Mutating a minibinder against a bacterial DUF2203 protein

An arginine projected from one helix of the target, offering a positive charge at its tip and a hydrocarbon stem beneath. Around it lay a mostly helical site, bordered by a short strand and an acidic loop. The target was a bacterial DUF2203 domain-containing protein, and the binder was a 66-residue minibinder. All structures and effects on binding described here were computed, so they are plausible estimates rather than measurements.

Target sequence: MADEENEQEAPEPRLFTLPEAERTRREIEPVLIEAIELRKKLAPLVEELGAISARIQWVGGSVIPYEKTARLRFEHDHLAESLKAALERIQSTGCLIKDLDTGLLDFPAIINNEQVYLCWRLGEERIRFWHRQNEGFAGRKPLNPGDAGPNSPVQ

Starting binder sequence: MKSFFNVDERKLRKFKKALKKAKKKNPKKGLSKKEIKKIFKEAVKDEPGEDNFDFFLIYIEIFDLN

Structure prediction before any mutation:
């Protein structure tokens, strides 16, 4: 029998070449848009459910609108489940959601032997920027030919 | 559950505490996302590791409804 692993293996970060990141970006862009929309739908439900919960905590439960609360909770749980599934699908690719509201994604990659992030925001035609892992969106720089992989796009 | 969002439990507790305190100071006025992010950054400033503010906020607002 092979040796038992006594340690849980941590998932290794996935590194993208630029073509891999572009393919992944195109595949998950509709899922990202859906996640943004789901969060927008959830915001008023969370606010209303939070207000109901705060009232119950401070004044007691004798005036709870039970039927309305049940409908709000059901809708919230349904949309939250859908949001979780969308986020899981995006994260399973190995990219990072850096700001869901603006649709900002980072793709781990290597440029000149340094691990960096390829940076793309919803609305941009393609991935054209990168930044160091300590810099964020404000520090992003344009990609040069040959960056982020052996088979850089010939564009 | 927290491995899905990579939400550190200690950071989560500090953020929730700071957020509750900020809401008490002005209970009728809502906090903007920018204000909440500032509260988050201050609350976890001494903790190691990379932070995804959006995931902490999503987790608290949507999935951690205690």
């Amino acid at each position: 029998m092979a040796d038992e692993e006594n340690e849980q293996e941590a998932p290794e970060p996935r590194l993208f070449t630029l073509p891999e990141a572009e393919r992944t970006r195109r595949e998950i862009e509709p899922v990202l848009i859906e996640a943004i929309e789901l969060r927008k739908k959830l915001a008023p439900l969370v606010e209303e459910l939070g207000a109901i919960s705060a009232r119950i905590q401070w004044v007691g439960g004798s005036v709870i609108p039970y039927e309305k609360t049940a409908r709000l909770r059901f809708e919230h749980d349904h949309l939250a489940e859908s949001l979780k599934a969308a986020l899981e699908r995006i994260q399973s690719t190995g990219c990072l959601i850096k700001d869901l509201d603006t649709g900002l994604l980072d793709f781990p990659a290597i440029i000149n032997n340094e691990q960096v992030y390829l940076c793309w925001r919803l609305g941009e035609e393609r991935i054209r920027f990168w930044h160091r892992q300590n810099e964020g969106f404000a520090g992003r720089k344009p990609l040069n030919p040959g960056d982020a992989g052996p088979n850089s796009p010939v564009q | 559950m927290k491995s899905f969002f990579n939400v550190d439990e200690r950071k989560l507790r500090k953020f929730k505490k700071a957020l509750k305190k900020a809401k008490k100071k002005n209970p009728k006025k809502g906090l903007s996302k920018k204000e909440i992010k500032k509260i988050f950054k201050e609350a976890v400033k001494d903790e190691p590791g990379e932070d995804n503010f959006d995931f902490f906020l999503i987790y608290i607002e949507i999935f951690d409804l205690n």

The binder's third helix initially lay against target R39, L87 and I97, while binder F4 and F5 touched target K84 and L87. Each mutant was made from the best design so far and compared with it.

With I58T, the predicted verdict was a severe impairment of binding. Binder I58, in the third helix, had rested against target R39 and L87, and the mutant could not be placed reliably on the target. Threonine is smaller and more polar, and may have supplied too little nonpolar surface in this background.

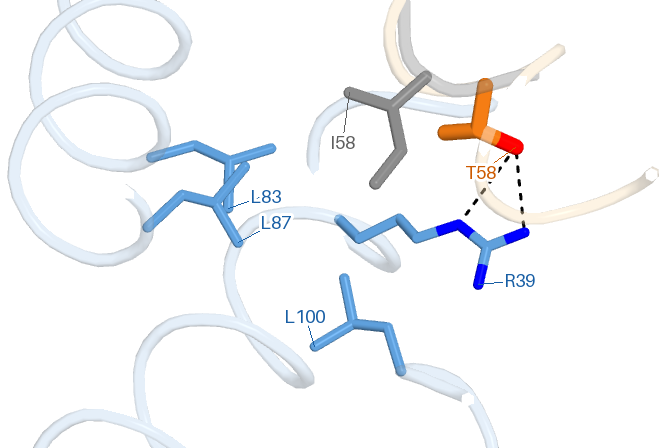
Binder I58T is shown near target R39, L83, L87 and L100, with the old side chain gray, the new one orange and target residues blue. In every panel, a dashed line is a polar contact in that particular model; the description keeps to bonds found in a majority of the models.

The G30L and F55M mutant was predicted to bind better. Binder loop residue G30 had made no steady contact, whereas leucine reached target G50 and A51, small residues that leave room for a nonpolar neighbor. In the third helix, M55 kept the phenylalanine's contact with target I97 but not Q91. Neither mutation could be credited alone, and both were carried forward.

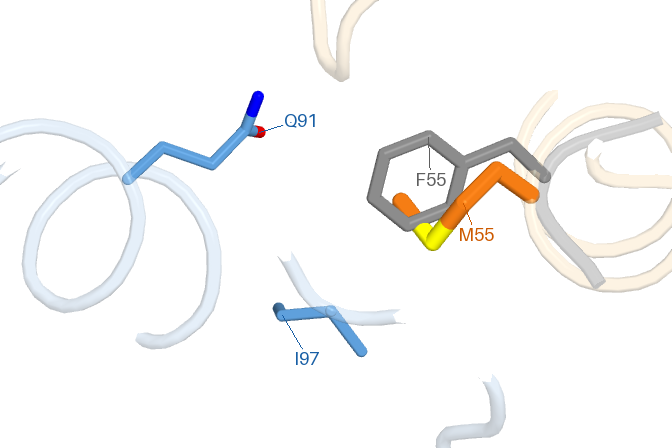
Binder F55M is shown with target Q91 and I97.

Carrying E61W, the modelled complex appeared far less stable. Binder E61, in the third helix, had formed a salt bridge with target R39, touched V46 and made a backbone hydrogen bond to H76. The mutant had no dependable pose, perhaps because the bulky, uncharged indole fitted poorly here.

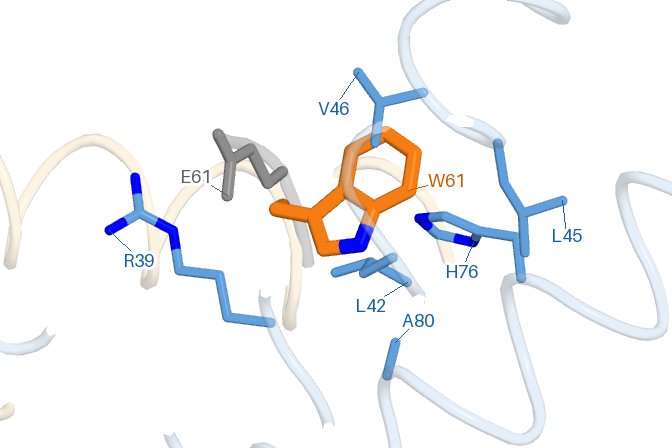
Binder E61W, overlaid on the earlier pose, is shown with target R39, L42, V46 and H76.

Introduced into a binder loop, D51P lowered the predicted affinity. Neither side chain held a steady target contact, although binder L65 lost touch with target V46. Proline may have constrained the approach to the third helix, but the contacts gave no clear explanation.

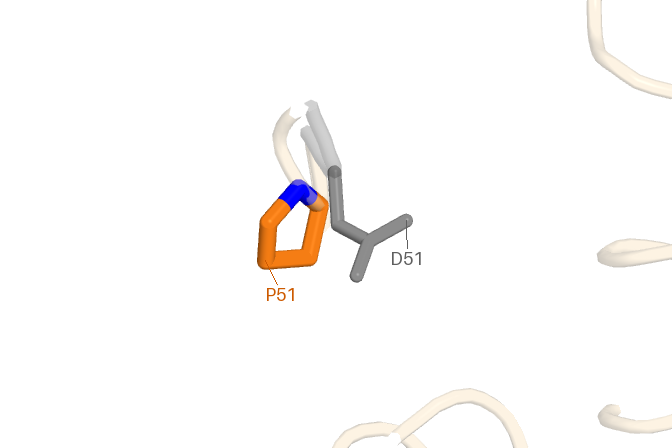
Binder D51P is shown, with no target residue close enough to draw.

Following L57Y, predicted binding was enhanced, and the mutation was kept. Both side chains in the binder's third helix only grazed target R39, so the benefit was probably indirect. Binder K28 gained contact with target Q57 and binder D64 formed a salt bridge with target R73, while some packing elsewhere was lost.

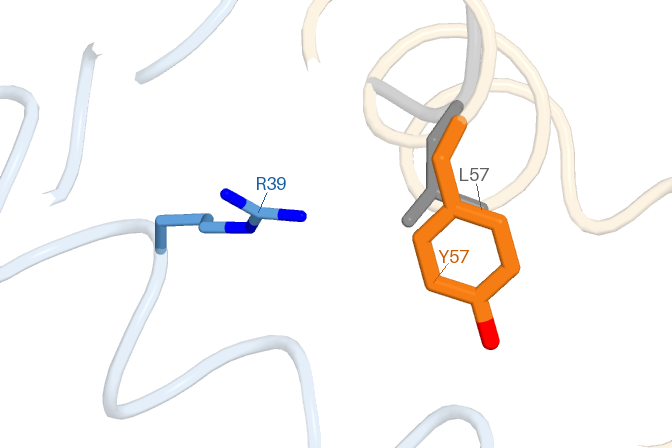
Binder L57Y is shown beside target R39.

For N6E, P27G, D54E and E61I together, the computed call was essentially no change. The binder shifted, and its E6 lost the asparagine's contacts with target Q91 and L96. Binder positions 54 and 61 both gave up salt bridges to target R39, but E54 settled along target I97 to D99 and hydrogen-bonded to the L100 backbone. Gains may have offset losses, and the mutant was not kept.

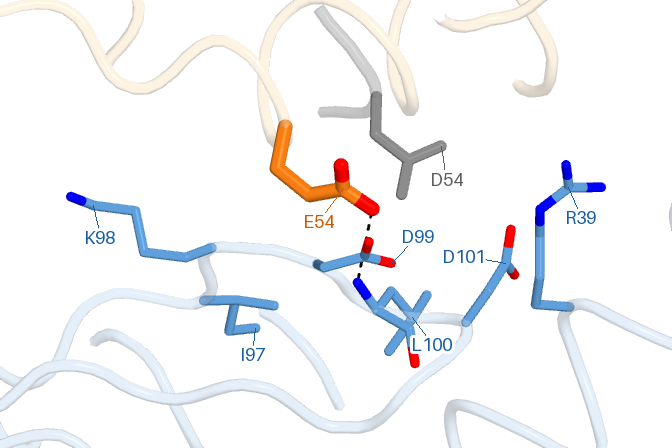
Binder D54E is shown with target R39 and the stretch from I97 to D101.

With F4L and K11V, the prediction was a large impairment. Binder F4 had leaned on target K84, while K11, in the first helix, had no steady contact. No credible pose emerged, and the two effects could not be separated.

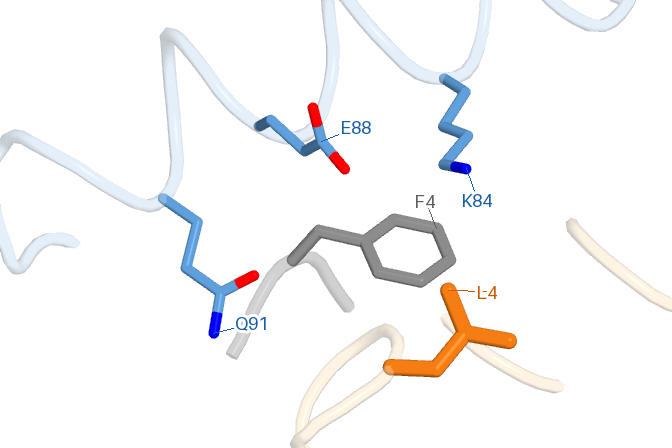
Binder F4L, overlaid on the earlier pose, is shown with target K84, E88 and Q91.

The S3E, F4Y, I62S and F63W mutant was expected to bind much worse. Binder S3 had made a backbone hydrogen bond to target Q91, F4 had touched target K84, and I62 had covered target L83 and K84. Serine's loss of nonpolar bulk was one possible cause, but the mutant had no reliable placement to inspect.

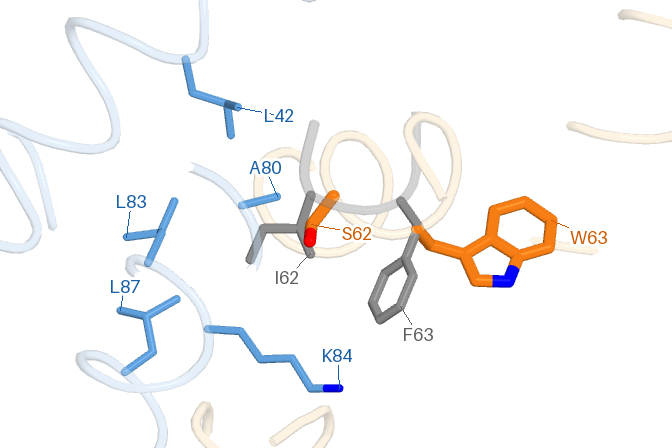
Binder I62S and F63W, overlaid on the earlier pose, are shown with target A80, L83, K84 and L87.

Carrying P27V, the predicted complex appeared much less stable. The binder's loop proline had only brushed target Q57, and valine made no steady contact. Neighboring K28 also let go of target Q57, suggesting an altered loop shape, although that hardly explained so large a drop.

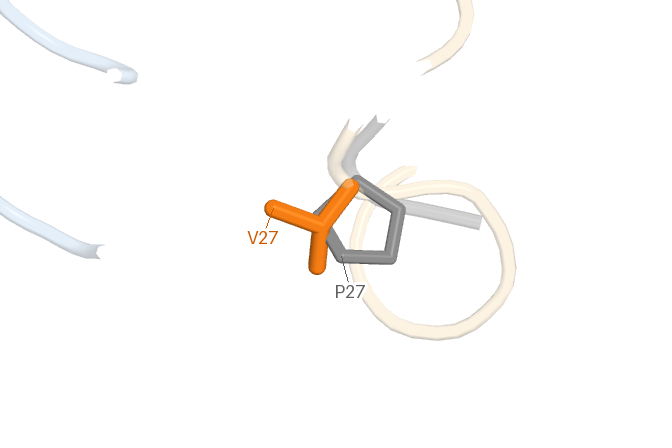
Binder P27V is shown with the old binder overlaid on the new pose and no target residue close enough to draw.

D8T sharply compromised the modelled affinity. Binder D8, in the loop before the first helix, had no steady target contact, yet the mutant's position became uncertain. The contacts did not explain this.

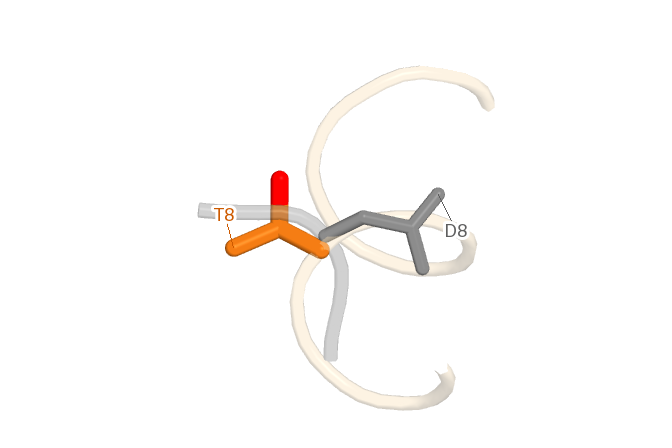
Binder D8T is overlaid on the earlier pose, with no target residue close enough to draw.

Following M1Q and D54S, predicted binding was about the same. Binder Q1 lost faint contacts with target K84 and E88. Binder D54 had paired with target R39 but sat near the like charges of D99 and D101. Serine gave up both attraction and repulsion and hydrogen-bonded to the target L100 backbone, possibly an even exchange. Neither mutation was kept.

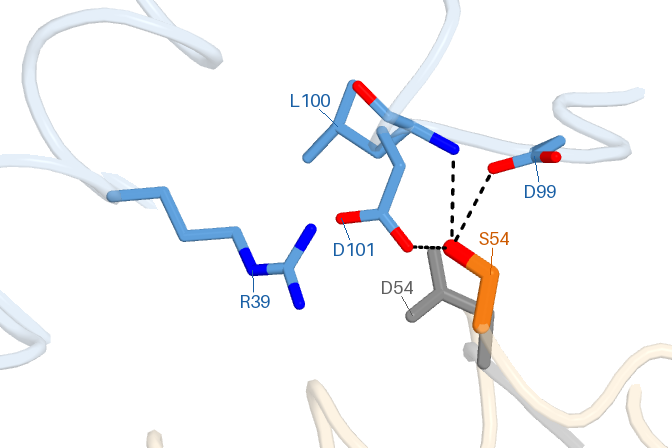
Binder D54S is shown with target R39, D99, L100 and D101.

For K2L with S3T, the computed call was weaker binding. Binder position 2 made no steady contact either way, while T3 lacked the serine's backbone hydrogen bond to target Q91. Binder N52 also lost its bond to the target K98 backbone, and these losses may have loosened the interface.

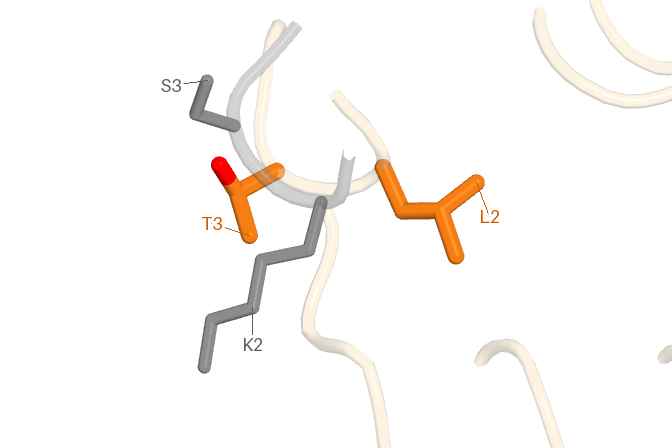
Binder K2L and S3T are shown with the old binder overlaid on the new pose and no target residue close enough to draw.

With F4L, R10K, D54S and I58T, the predicted verdict was improvement, and all four were kept. Binder L4 extended its contacts from target K84 to L87 and E88 and made a backbone hydrogen bond to Q91. Binder K10 made no steady contact. Binder S54 bonded to the target L100 backbone without bringing a negative charge, and T58 added a hydrogen bond to target R39 while staying against R39 and L100. Since I58T alone had fared badly in the starting design, its effect evidently depended on the surrounding sequence.

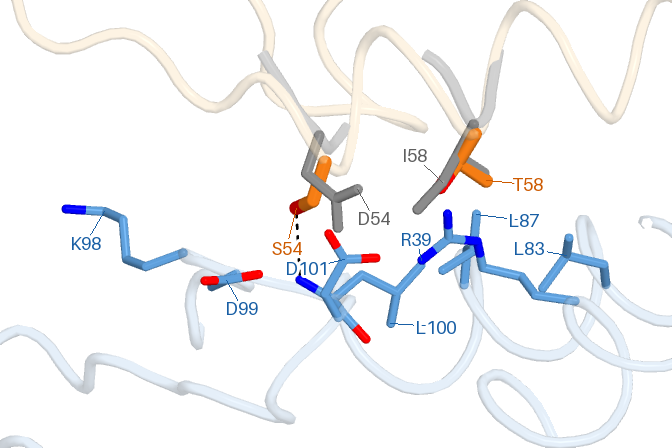
Binder D54S and I58T are shown with target R39, L87, D99, L100 and D101.

The S3D and K33L mutant was predicted to bind worse. Binder K33, in the second helix, had formed a salt bridge with target D101 despite lying near the positive R39. Leucine scarcely reached D101, and binder D3 lost a faint contact with target Q91. The missing charge pair was a plausible, though not isolated, cause.

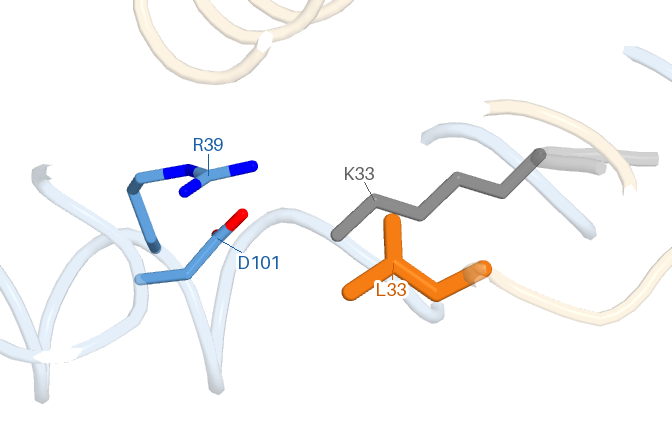
Binder K33L is shown with target R39 and D101.

Carrying K28H and S54A, the modelled complex appeared far less stable. Binder K28 had stretched along target Q57 and W58, contacts that the shorter histidine did not hold. Binder A54, lacking a hydroxyl, touched target K98 but lost the bond to the L100 backbone. Either loss could have mattered.

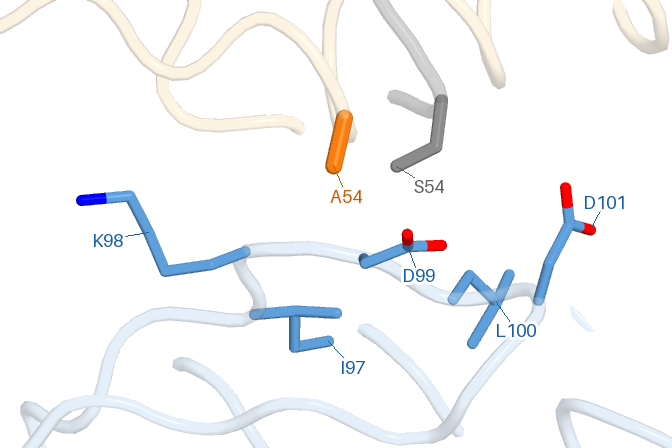
Binder S54A is shown with the target stretch from I97 to D101.

Introduced together, N6K and T58I greatly lowered the predicted affinity. Binder I58 still touched target R39 and L100 but could not hydrogen-bond to the arginine. Binder K6 gained a backbone hydrogen bond to target Q91, while L4 lost its own, along with its contact with target L87. Blame could not be assigned to either mutation.

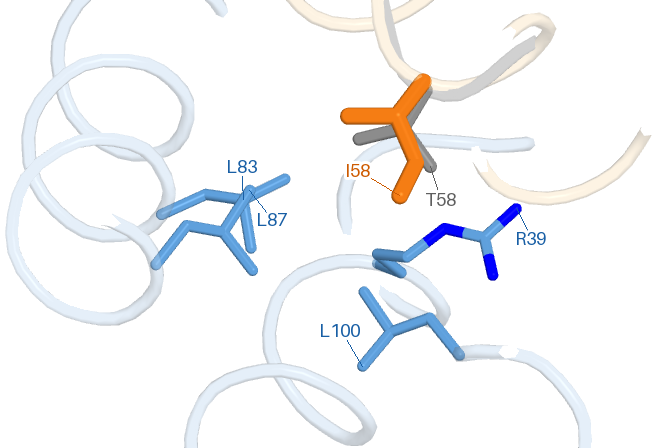
Binder T58I is shown with target R39, L83, L87 and L100.

Following S3F and E61F, predicted binding was greatly reduced. Binder F3 left target Q91 for E7, outside the main site. Binder F61 only skimmed target V46, losing the glutamate's links to R39 and H76. As with E61W, an aromatic ring may have suited this position poorly.

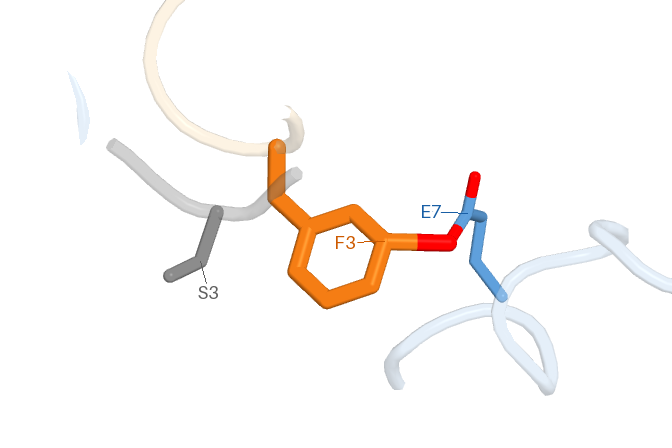
Binder S3F is shown with target E7.

For I62F, the computed call was much weaker binding. Binder I62 had rested on target L83 and K84, whereas phenylalanine lay against R39, L42, A43 and V46 in a shifted pose. Binder K28 and L30 lost contacts with target Q57 and E47, suggesting that the larger ring was accommodated at a cost elsewhere.

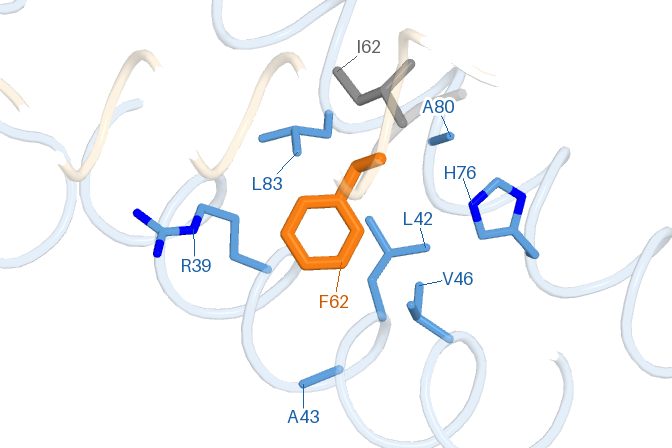
Binder I62F is shown with target R39, L42, A43, V46 and L83.

The best design overall carried F4L, R10K, G30L, D54S, F55M, L57Y and I58T. It was predicted to bind far better than the start, with a confidently modelled interface.

Final binder sequence: MKSLFNVDEKKLRKFKKALKKAKKKNPKKLLSKKEIKKIFKEAVKDEPGEDNFSMFYTYIEIFDLN

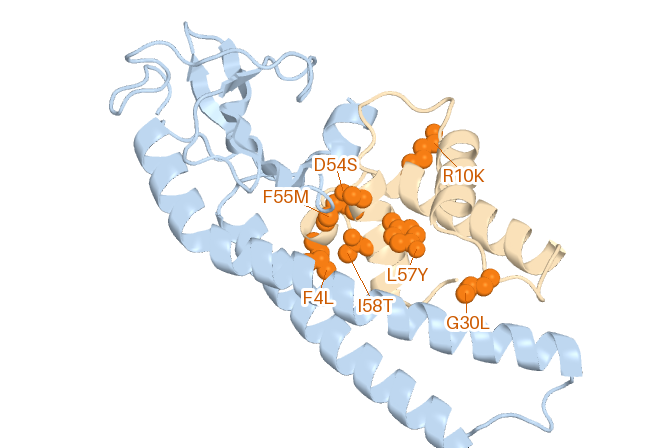
The final complex is shown with the target pale blue, the binder pale orange and the mutated side chains as orange spheres.

The predictions favored meeting target R39 with glutamate at binder position 61 and, in the final background, threonine at 58. They favored medium-sized nonpolar residues at binder positions 4, 55 and 62, covering target L83, K84, L87, I97 and L100. At the target's acidic loop, the preferred design had a small hydrogen-bonding residue at binder position 54 and a lysine at 33. Binder L30 against target G50, K28 along target W58, and salt bridges from binder E50 and D64 to target K98 and R73 completed the interface. Tyrosine was preferred to leucine at binder position 57 despite little direct contact. Many of these preferences came from combined mutations and remained tentative. The predictions disfavored aromatic rings at binder positions 61 and 62, as well as D8T, P27V and D51P, loop mutations that were costly even though those residues had little or no contact with the target.